A nanobody against an acidic protein surface, one design at a time

The target is an Immunity MXAN-0049 protein domain-containing protein from Myxococcaceae, and the sequence shown may be only one domain of it. The binder is a nanobody, a single antibody domain that reaches its target mostly through three loops, CDR1 to CDR3. Everything said here about structure and binding is computed; none of it has been measured.

Target sequence: MSFLPWLSDDENDAYAWVTYAPDALRKEPKEYELHEGVTVQRWYPANVTFPLAEDRGLELTDSIPNTLDLIIASERLKQFLEANAGARMEFLPARLLDQKDRIVPEPFYVLNLLEVVECVDLEKSQYERSVMDPTFIAWFSLLVLDAARIPPQAKLFRLKEKPDLILIREDLAQVLVNEDYTGMMFLELEEYGREWGRT

Starting binder sequence: QVQLQESGGGLVQPGGSLRLSCAASGSNPSIYLMGWYRQAPGKQREQVATIRSDGTTNYADSVKGRFTISRDNAKNTVYLQMNSLKPEDTAVYYCNALLSTKGRIKSSSWGQGTQVTVSS

In silico complex, binder last:
Amino acid sequence: MSFLPWLSDDENDAYAWVTYAPDALRKEPKEYELHEGVTVQRWYPANVTFPLAEDRGLELTDSIPNTLDLIIASERLKQFLEANAGARMEFLPARLLDQKDRIVPEPFYVLNLLEVVECVDLEKSQYERSVMDPTFIAWFSLLVLDAARIPPQAKLFRLKEKPDLILIREDLAQVLVNEDYTGMMFLELEEYGREWGRT
Amino acid sequence: QVQLQESGGGLVQPGGSLRLSCAASGSNPSIYLMGWYRQAPGKQREQVATIRSDGTTNYADSVKGRFTISRDNAKNTVYLQMNSLKPEDTAVYYCNALLSTKGRIKSSSWGQGTQVTVSS
């Protein structure tokens, strides 16, 4: 079973976006943990509020497109993932501030996915390591997975060598598409190193 | 646009066999994953089997060992061979294609469905 990068849908101009993290997160010394697959509930601030971008669309989606490498999930998407992903997860409360500076009444959540899998085929992949921490990969020009290292039951996980990248099993992705969940897109793995994953 | 047309449904006795076909036509977007779904009256639609372009398959537990999905790339057709049919297999069977546009996957196409009825 193949896996797909979970990315923001950047092809629908009607969608609302988050392009900026609130001060509560930006000033938190441990903010980087939101992308590493570790629990953050002990430090995650109360009333985290993401302003929606003023220069983008107005339509709220199930996965709010964003530039922060986050999954910002609707209640509907949260319930779907709780029922179907079979993954350790924290759903961290997140409010959205609309373009009129009002709190969006629908609840949203930052998904902190706690499943991490070491499955990059380093011999077949093409990549550059992080200068700041060489245990991580900074970008891929070609991402190849070693399927033998992926647990058979895994459906949704972070890549250990690049944990801000979330991978979803294609059958679970198909259910999301078939049930009309919006705001995310999935990327064929072969395309990840072309435009995506380079920075 | 991708269009899907199912065929091969019908009435069959328990223990019998049917072969469903799903012919894909159209030129864009490309097909990433094809599969069969079914929906019995009063039940949610469920995934039965999937097949990738490379021939990799997956099956629901309820049909493993009885159903076989296959493809003929030259005909753009996917098949579901259903053996040892049970009354519980009675449903409308739908073909589904997960679509890719330049590697971006966010849409699918459905067939109209074909009825399978397993009854004595």

Residues are numbered sequentially along each chain. The site on the target combines a helix carrying E170, Q174, V177 and N178, a strand running from M184 to L187, and an acidic fringe that includes D9, D10, E11, E188, E191 and E195. In the starting model, the binder's CDR3 lies along the strand, with G103 and I105 pairing backbone to backbone with target E188 and F186. Each design below changes the incumbent, the best binder so far, and replaces it only if it is predicted to bind better.

The first design carries R52K in CDR2 and G103S in CDR3. In the incumbent, R52 hydrogen-bonds to target S2 and forms a salt bridge with E170, while G103 makes its backbone pairing with E188. Within the binder, the R52K and G103S change is predicted to leave affinity for the target about where it was, so the incumbent stays. K52 keeps both of R52's polar contacts, and S103 keeps the backbone pairing while its side chain rests against E188 and E191. Lysine carries the same positive charge as arginine, which probably explains why so little changes.

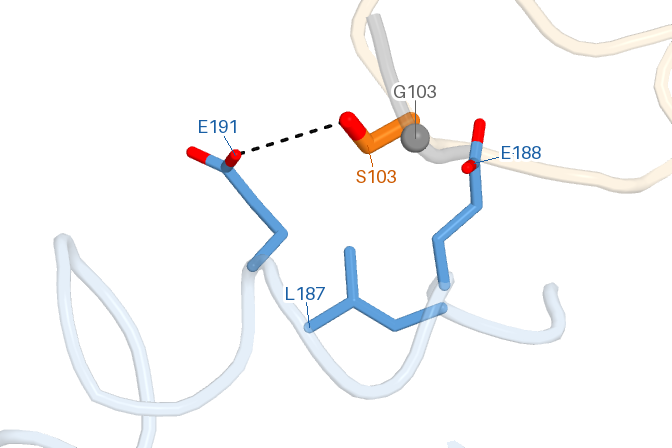
Close-up of G103S near target residues L187, E188 and E191, with the old side chain in gray, the new one in orange and the target's residues in blue. Here and below, any dashes link polar atoms that lie close in one sampled model; the description keeps to bonds found in a majority of the models.

Next come two CDR3 edits, N96R and S108H. N96 hydrogen-bonds to target Q174 and N178, and S108 also hydrogen-bonds to N178. Once both edits are made, the binder is predicted to grip the target far more loosely than the incumbent does, and it is set aside. The model finds no reliable placement for this variant, so there are no new contacts to read. Both replacements are much larger than the residues they displace, and crowding against the helix is a plausible cause, though the pair can't say which edit matters more.

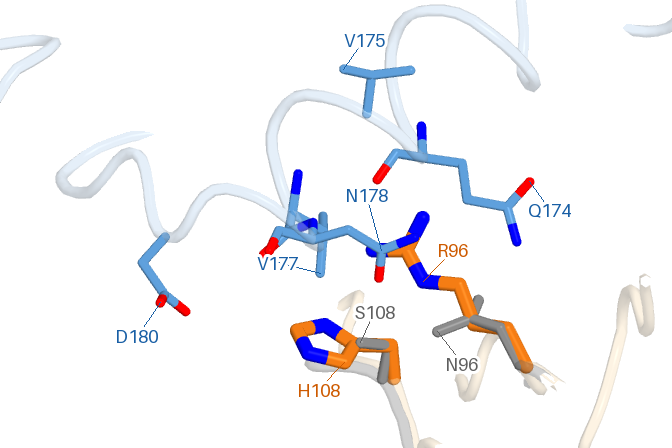
Close-up of N96R and S108H, with the variant laid onto the earlier design's pose, near target residues Q174, V175, V177, N178 and D180.

Let's talk about G103N and R104K. G103 pairs with E188 through its backbone. R104 beside it forms salt bridges with target D10, E11 and E195 and lies against E11 and M185. Together the edits are expected to make no real difference to binding, and the incumbent stays. N103 keeps the backbone pairing and adds side-chain contact with E188 and E191. K104 still bridges to D10 and E11, loses E195, and gains contact with W196. The retained positive charge likely keeps position 104 at home among the acids.

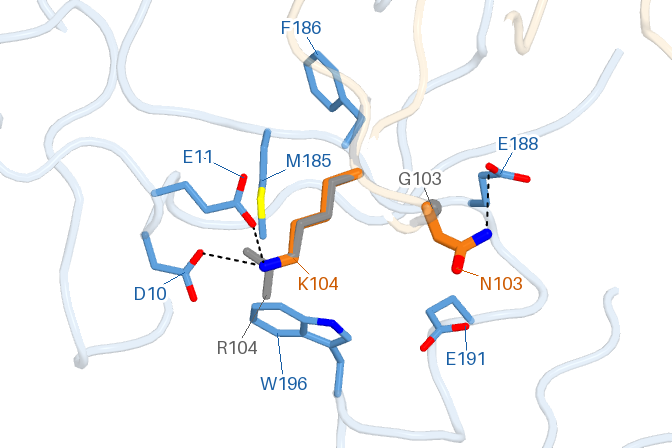
Close-up of R104K and G103N near target residues D10, E11, M185, F186, E188, E191 and W196.

The next design pairs N96H with K106Q. N96 hydrogen-bonds to Q174 and N178. K106 forms salt bridges with target D9 and E11 and touches D9 and M185. Per the model, binding relative to the incumbent moves neither up nor down, so nothing is carried forward. H96 holds on to N178 but not Q174, and Q106 keeps only M185. Binder L33 gains contact with Q174, while Y32 loses L4 and N58 loses M1. Glutamine is uncharged, so the K106 salt bridges may contribute less than they appear to, unless the histidine is compensating.

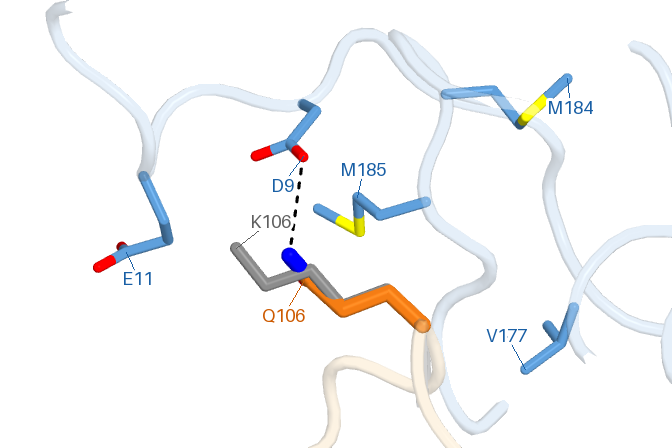
Close-up of K106Q near target residues D9, E11, V177, M184 and M185.

G103F and I105T both fall on the stretch of CDR3 that pairs with the target strand. G103 contributes its backbone bond to E188. I105 does the same with F186, and its side chain sits against L4, F186 and E188. Within the binder, this change is predicted to decrease affinity for the target sharply, and the incumbent stays. No trustworthy pose emerges, so the contacts can't show what fails. Phenylalanine is far bulkier than glycine, and threonine is smaller and more polar than isoleucine; either swap could plausibly disturb this stretch.

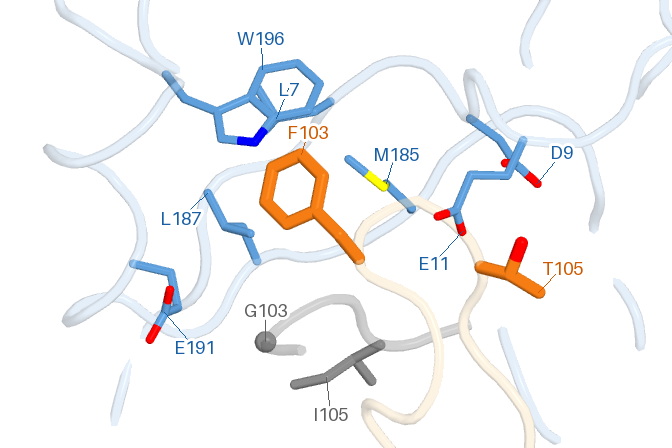
Close-up of G103F and I105T, with the variant laid onto the earlier design's pose, near target residues L7, D9, E11, M185, L187, E191 and W196.

The next pair is S100G and R104S, also in CDR3. S100 hydrogen-bonds to target E188, and R104 has its salt bridges to D10, E11 and E195. Once these edits are made, the binder is predicted to grip the target more loosely than the incumbent does, so they are dropped. G100 makes no lasting contact, and S104 reaches only L187. T101 picks up a hydrogen bond to E11, but K102 ends up near target R194, which has the same charge. N96 also loses its bond to Q174. Serine offers neither arginine's charge nor its reach, which probably accounts for part of the loss.

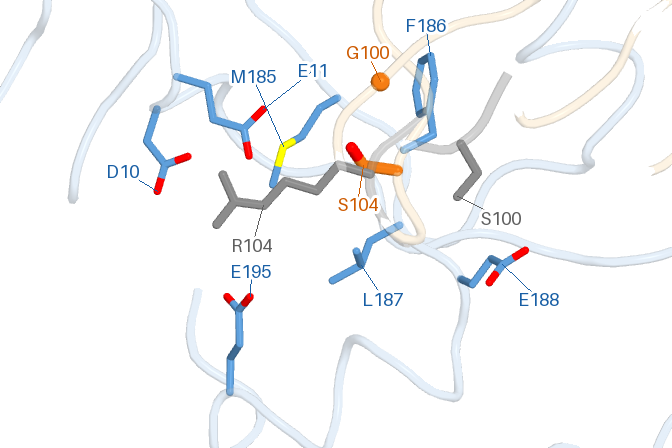
Close-up of R104S and S100G near target residues D10, E11, M185, F186, L187, E188 and E195.

Let's talk about S100N and I105F. S100 has its hydrogen bond to E188, and I105 combines backbone pairing to F186 with side-chain contact on L4, F186 and E188. The pair is predicted to hurt binding badly, and the incumbent stays. Again the model can't settle on a dependable pose. Both new side chains are larger than the old ones, so a shortage of room is a reasonable guess, but the two effects can't be separated.

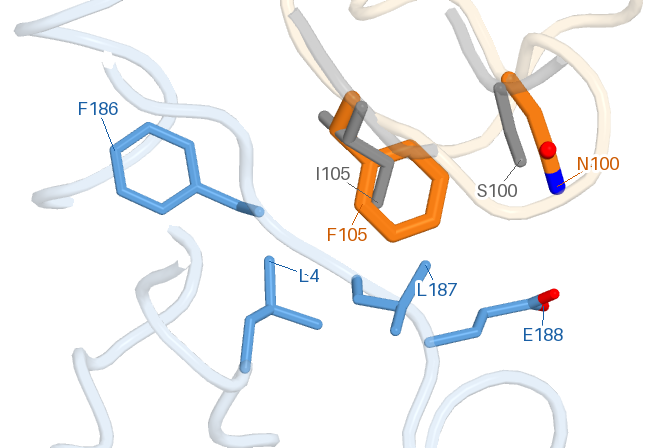
Close-up of I105F and S100N near target residues L4, F186, L187 and E188.

The next design joins L33Y in CDR1 to N96D in CDR3. L33 lies against target E170, and N96 hydrogen-bonds to Q174 and N178. Per the model, binding moves far downward relative to the incumbent, which keeps its place. With no dependable pose, there is no contact map to explain the fall. One possible factor is that aspartate brings a negative charge to a surface already rich in acids, E170 among them; the added size and polar group of tyrosine may matter as well.

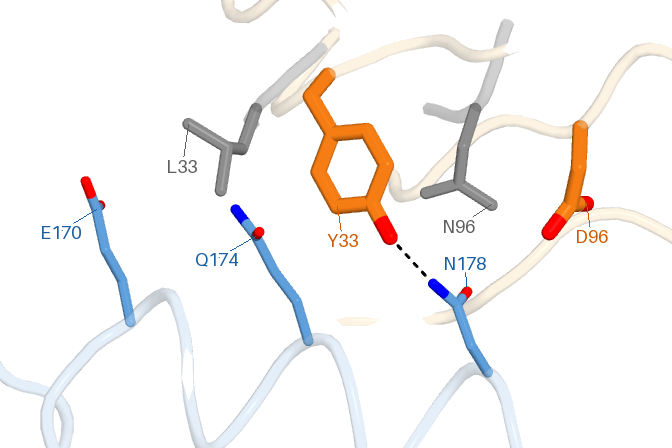
Close-up of L33Y and N96D near target residues E170, Q174 and N178.

S100T and R104Y return to two CDR3 positions already tested. S100 hydrogen-bonds to E188, and R104 reaches the acids D10, E11 and E195. Within the binder, this change is predicted to leave affinity for the target essentially unaltered, and the incumbent stays. T100 keeps the bond to E188, as its hydroxyl group allows. Y104 gives up the salt bridges and lies against L7, M185 and L187 instead. A large aromatic side chain can apparently trade charge contacts for greasy ones here, even though Y32 loses L4 and K106 loses its bridge to E11.

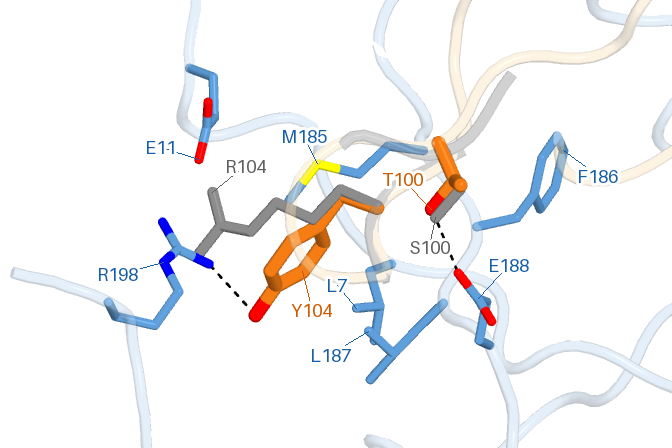
Close-up of R104Y and S100T near target residues L7, E11, M185, F186, L187, E188 and R198.

The next edits are L33T and S108L. L33 touches E170, and S108 hydrogen-bonds to N178. Once they are made, the binder is predicted to grip the target far more loosely than the incumbent does, so neither is kept. The whole pose shifts. T33 finds no stable partner, while L108 sits against E170 and Q174 and its backbone hydrogen-bonds to Q174. Y32 loses its contacts with L4 and E170, including the hydrogen bond. Leucine can't replace the serine side chain's polar bond, a likely contributor, though the shift involves more than one residue.

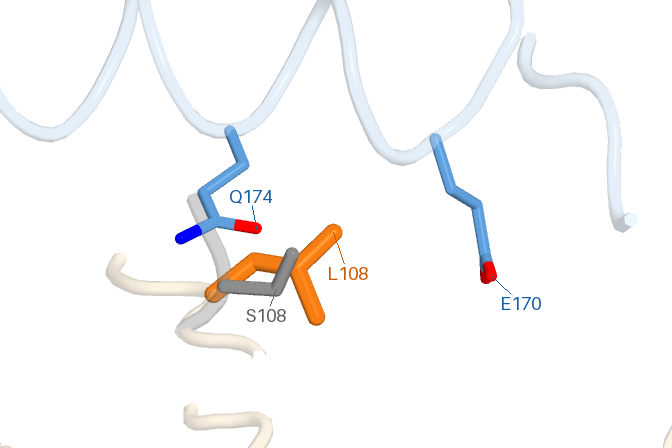
Close-up of S108L, with the old binder laid onto the new pose, near target residues E170 and Q174.

Let's talk about Y32S and R52I. Y32, in CDR1, hydrogen-bonds to E170 and also touches L4 and E188. R52 bonds to S2 and bridges to E170. Together the edits are predicted not to change binding noticeably, and the incumbent stays. S32 has only slight contact with E170 and E188, while I52 rests on S2 and E170 without any polar bond. L33 gains Q174, but Q47 loses its bond there and N58 loses M1. The contacts look poorer while the prediction holds steady, so these polar links may add little net benefit.

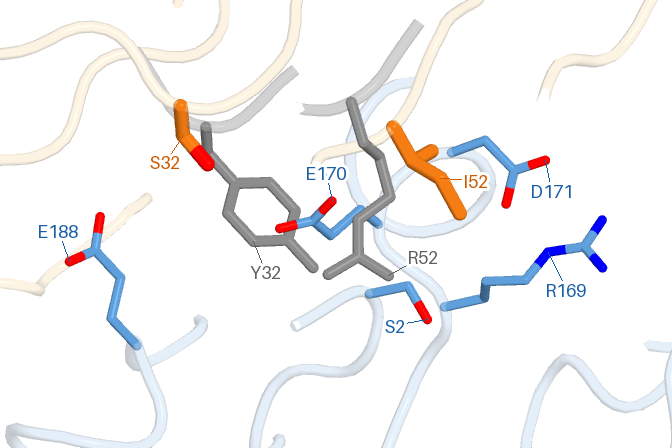
Close-up of R52I and Y32S, with the old binder laid onto the new pose, near target residues S2, R169, E170, D171 and E188.

L98P and K106R come next. L98 lies against Q174 and V177 on the target helix, and K106 bridges to D9 and E11. Per the model, binding moves downward relative to the incumbent, which remains in place. R106 keeps both salt bridges and adds contact with E11, whereas P98 loses V177. Elsewhere, Y32 no longer touches the side of E170, Q47 loses its bond to Q174, and R104 loses its bridge to D10. Because R106 keeps its charge and its partners, the less greasy fit of P98 is the likelier weak point, but the pair doesn't prove it.

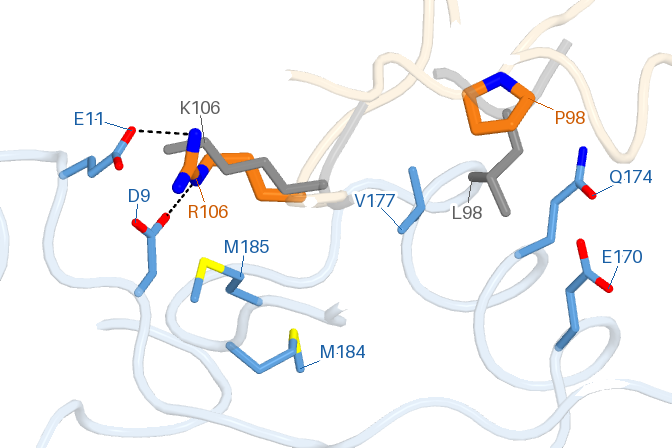
Close-up of K106R and L98P near target residues D9, E11, E170, Q174, V177, M184 and M185.

The next design has P29S in CDR1 and S107K in CDR3. P29 has no lasting contact with the target, and S107 only brushes V177. Within the binder, this change is predicted to increase affinity for the target. It becomes the new incumbent, so S29 and K107 are carried forward. The contacts don't explain the gain: S29 still touches nothing consistently, and K107 brushes V177 just as S107 did. An added positive charge facing an acidic target may help from a distance, but that is only a guess.

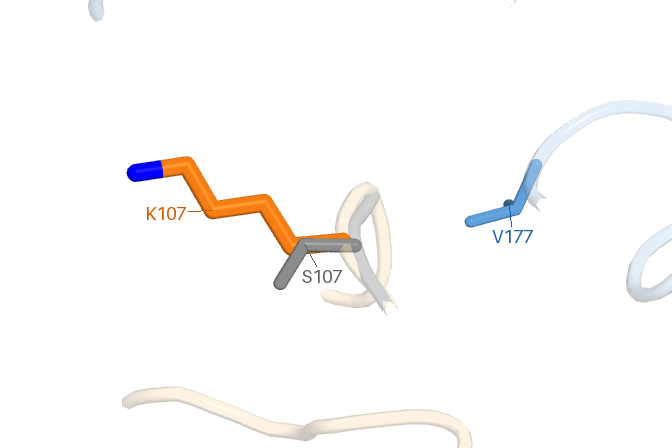
Close-up of S107K near target residue V177.

L33I and N96V are now tried on that new incumbent. Here L33 grazes E170 and Q174, and N96 hydrogen-bonds to Q174 and N178. Once both edits are made, the binder is predicted to grip the target about as tightly as the incumbent does, so they are not kept. I33 sits more firmly on E170 and Q174, while V96 barely reaches N178. Y37 and Q47 both lose hydrogen bonds to Q174. Valine can't form N96's side-chain bonds, so the better contact at I33 may be offsetting that loss.

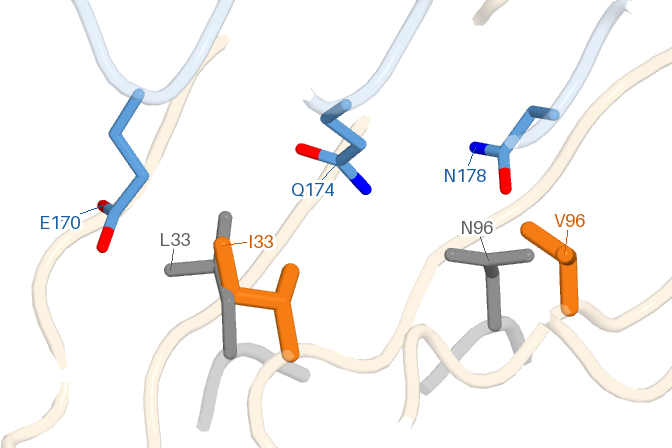
Close-up of L33I and N96V near target residues E170, Q174 and N178.

Let's talk about L98I and R104G. L98 sits on Q174 and V177, and R104 bridges to D10, E11 and E195. The pair is predicted to hurt binding severely, and the incumbent stays. The pose shifts, yet I98 still touches both of L98's partners. G104 has only faint contact with F186 and L187, and Y37 and Q47 lose their bonds to Q174. Glycine supplies neither charge nor bulk, which makes position 104 the more likely source of trouble, though L98I can't be cleared.

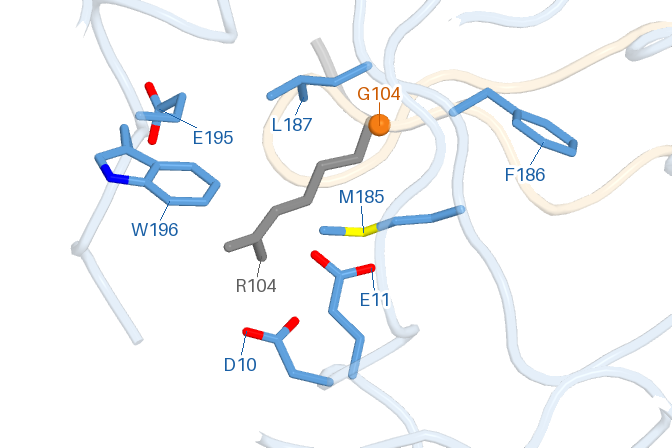
Close-up of R104G near target residues D10, E11, M185, F186, L187, E195 and W196.

The next design combines L33I with S53R in CDR2. L33 grazes E170 and Q174, and S53 has no lasting contact with the target. Per the model, binding moves upward relative to the incumbent. This design takes over, and I33 and R53 join S29 and K107. R53 forms a salt bridge with E188, and I33 rests on E170, while Y32 loses L4 and I105 loses its contact with E188. A positive arginine meeting a negative glutamate is the most visible gain. L33I also appeared in the preceding neutral design, but beside N96V, so its own share remains open.

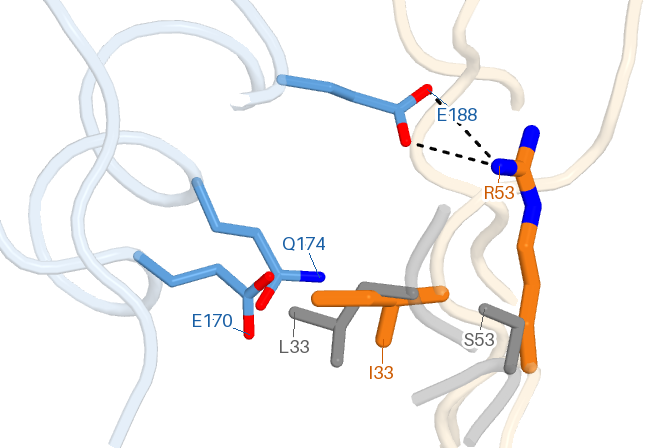
Close-up of L33I and S53R near target residues E170, Q174 and E188.

R52M and L98Y are then tried on this incumbent. R52 hydrogen-bonds to S2 and bridges to E170, and L98 lies against Q174 and V177. Within the binder, this change is predicted to decrease affinity for the target by a wide margin, so it is rejected. M52 touches E170 but has no charge to pair with it, and Y98 keeps Q174 while losing V177. CDR3 also loosens elsewhere: R104 loses W196, I105 loses L4, and K106 loses contact with the side of E11. Tyrosine is larger and more polar than leucine, which may suit this spot poorly.

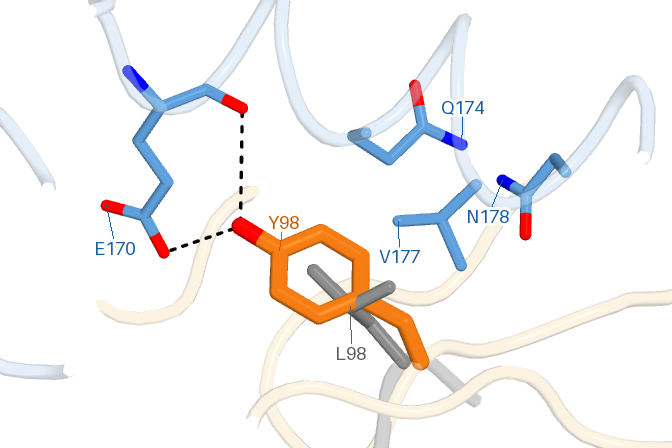
Close-up of L98Y near target residues E170, Q174, V177 and N178.

The final design tries I33L, which restores the original residue, together with K107T. I33 lies against E170, and K107 brushes V177. Once these edits are made, the binder is predicted to grip the target more loosely than the incumbent does, and they are not kept. L33 moves its contact from E170 to Q174, and T107 brushes V177 as before. R52, N58 and S100 even gain contacts with E170, M1 and E188, so the contact map doesn't explain the drop. Losing lysine's positive charge may play a part.

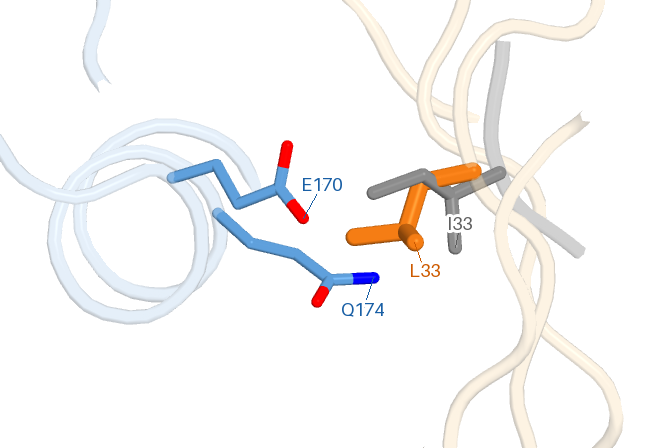
Close-up of I33L near target residues E170 and Q174.

The overall best is therefore the incumbent carrying P29S, L33I, S53R and S107K, predicted to bind far better than the starting binder.

Final binder sequence: QVQLQESGGGLVQPGGSLRLSCAASGSNSSIYIMGWYRQAPGKQREQVATIRRDGTTNYADSVKGRFTISRDNAKNTVYLQMNSLKPEDTAVYYCNALLSTKGRIKKSSWGQGTQVTVSS

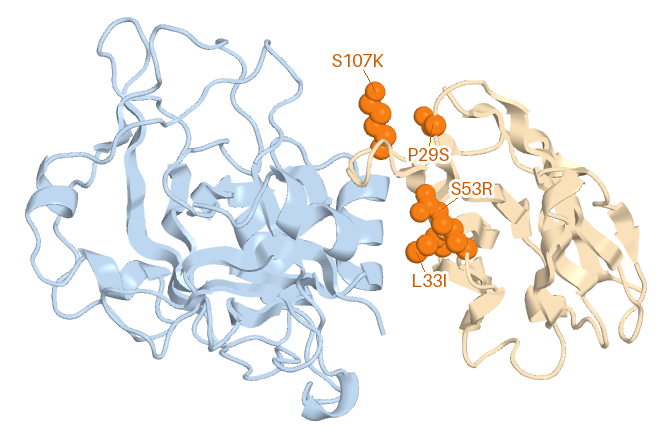
The whole final complex, with the target in pale blue, the binder in pale orange and the side chains that differ from the start shown as orange spheres.

What does this target want from a binder? The predictions favor a CDR3 that lies along the target strand, with G103 and I105 pairing to E188 and F186. Small or modest polar residues are tolerated at 103, but phenylalanine appears only in a failed pair. Isoleucine is the safest choice at 105, since both designs that replace it fall far behind, though each also carries another edit.

Around D9, D10 and E11, positive charge fits well but isn't strictly required. Position 104 accepts arginine, lysine or tyrosine, while serine and glycine coincide with losses, so a side chain with some reach seems to matter. K106 can become glutamine without a predicted penalty. In CDR2, R53 offers a promising salt bridge to E188, whereas R52 is more replaceable than its contacts suggest.

Against the helix, keep leucine at 98, where every replacement tried accompanies a loss. Favor a greasy side chain at 33, with isoleucine in the best design, and avoid threonine or tyrosine there. Position 96 tolerates histidine or valine, but arginine and aspartate appear only in failures. Serine suits 108, and a hydroxyl group suits 100, where threonine also holds up. Keep lysine at 107 and serine at 29 as a pair that helps for reasons the contacts leave unexplained. Most of these edits were tested in pairs, so the lessons about single positions remain provisional.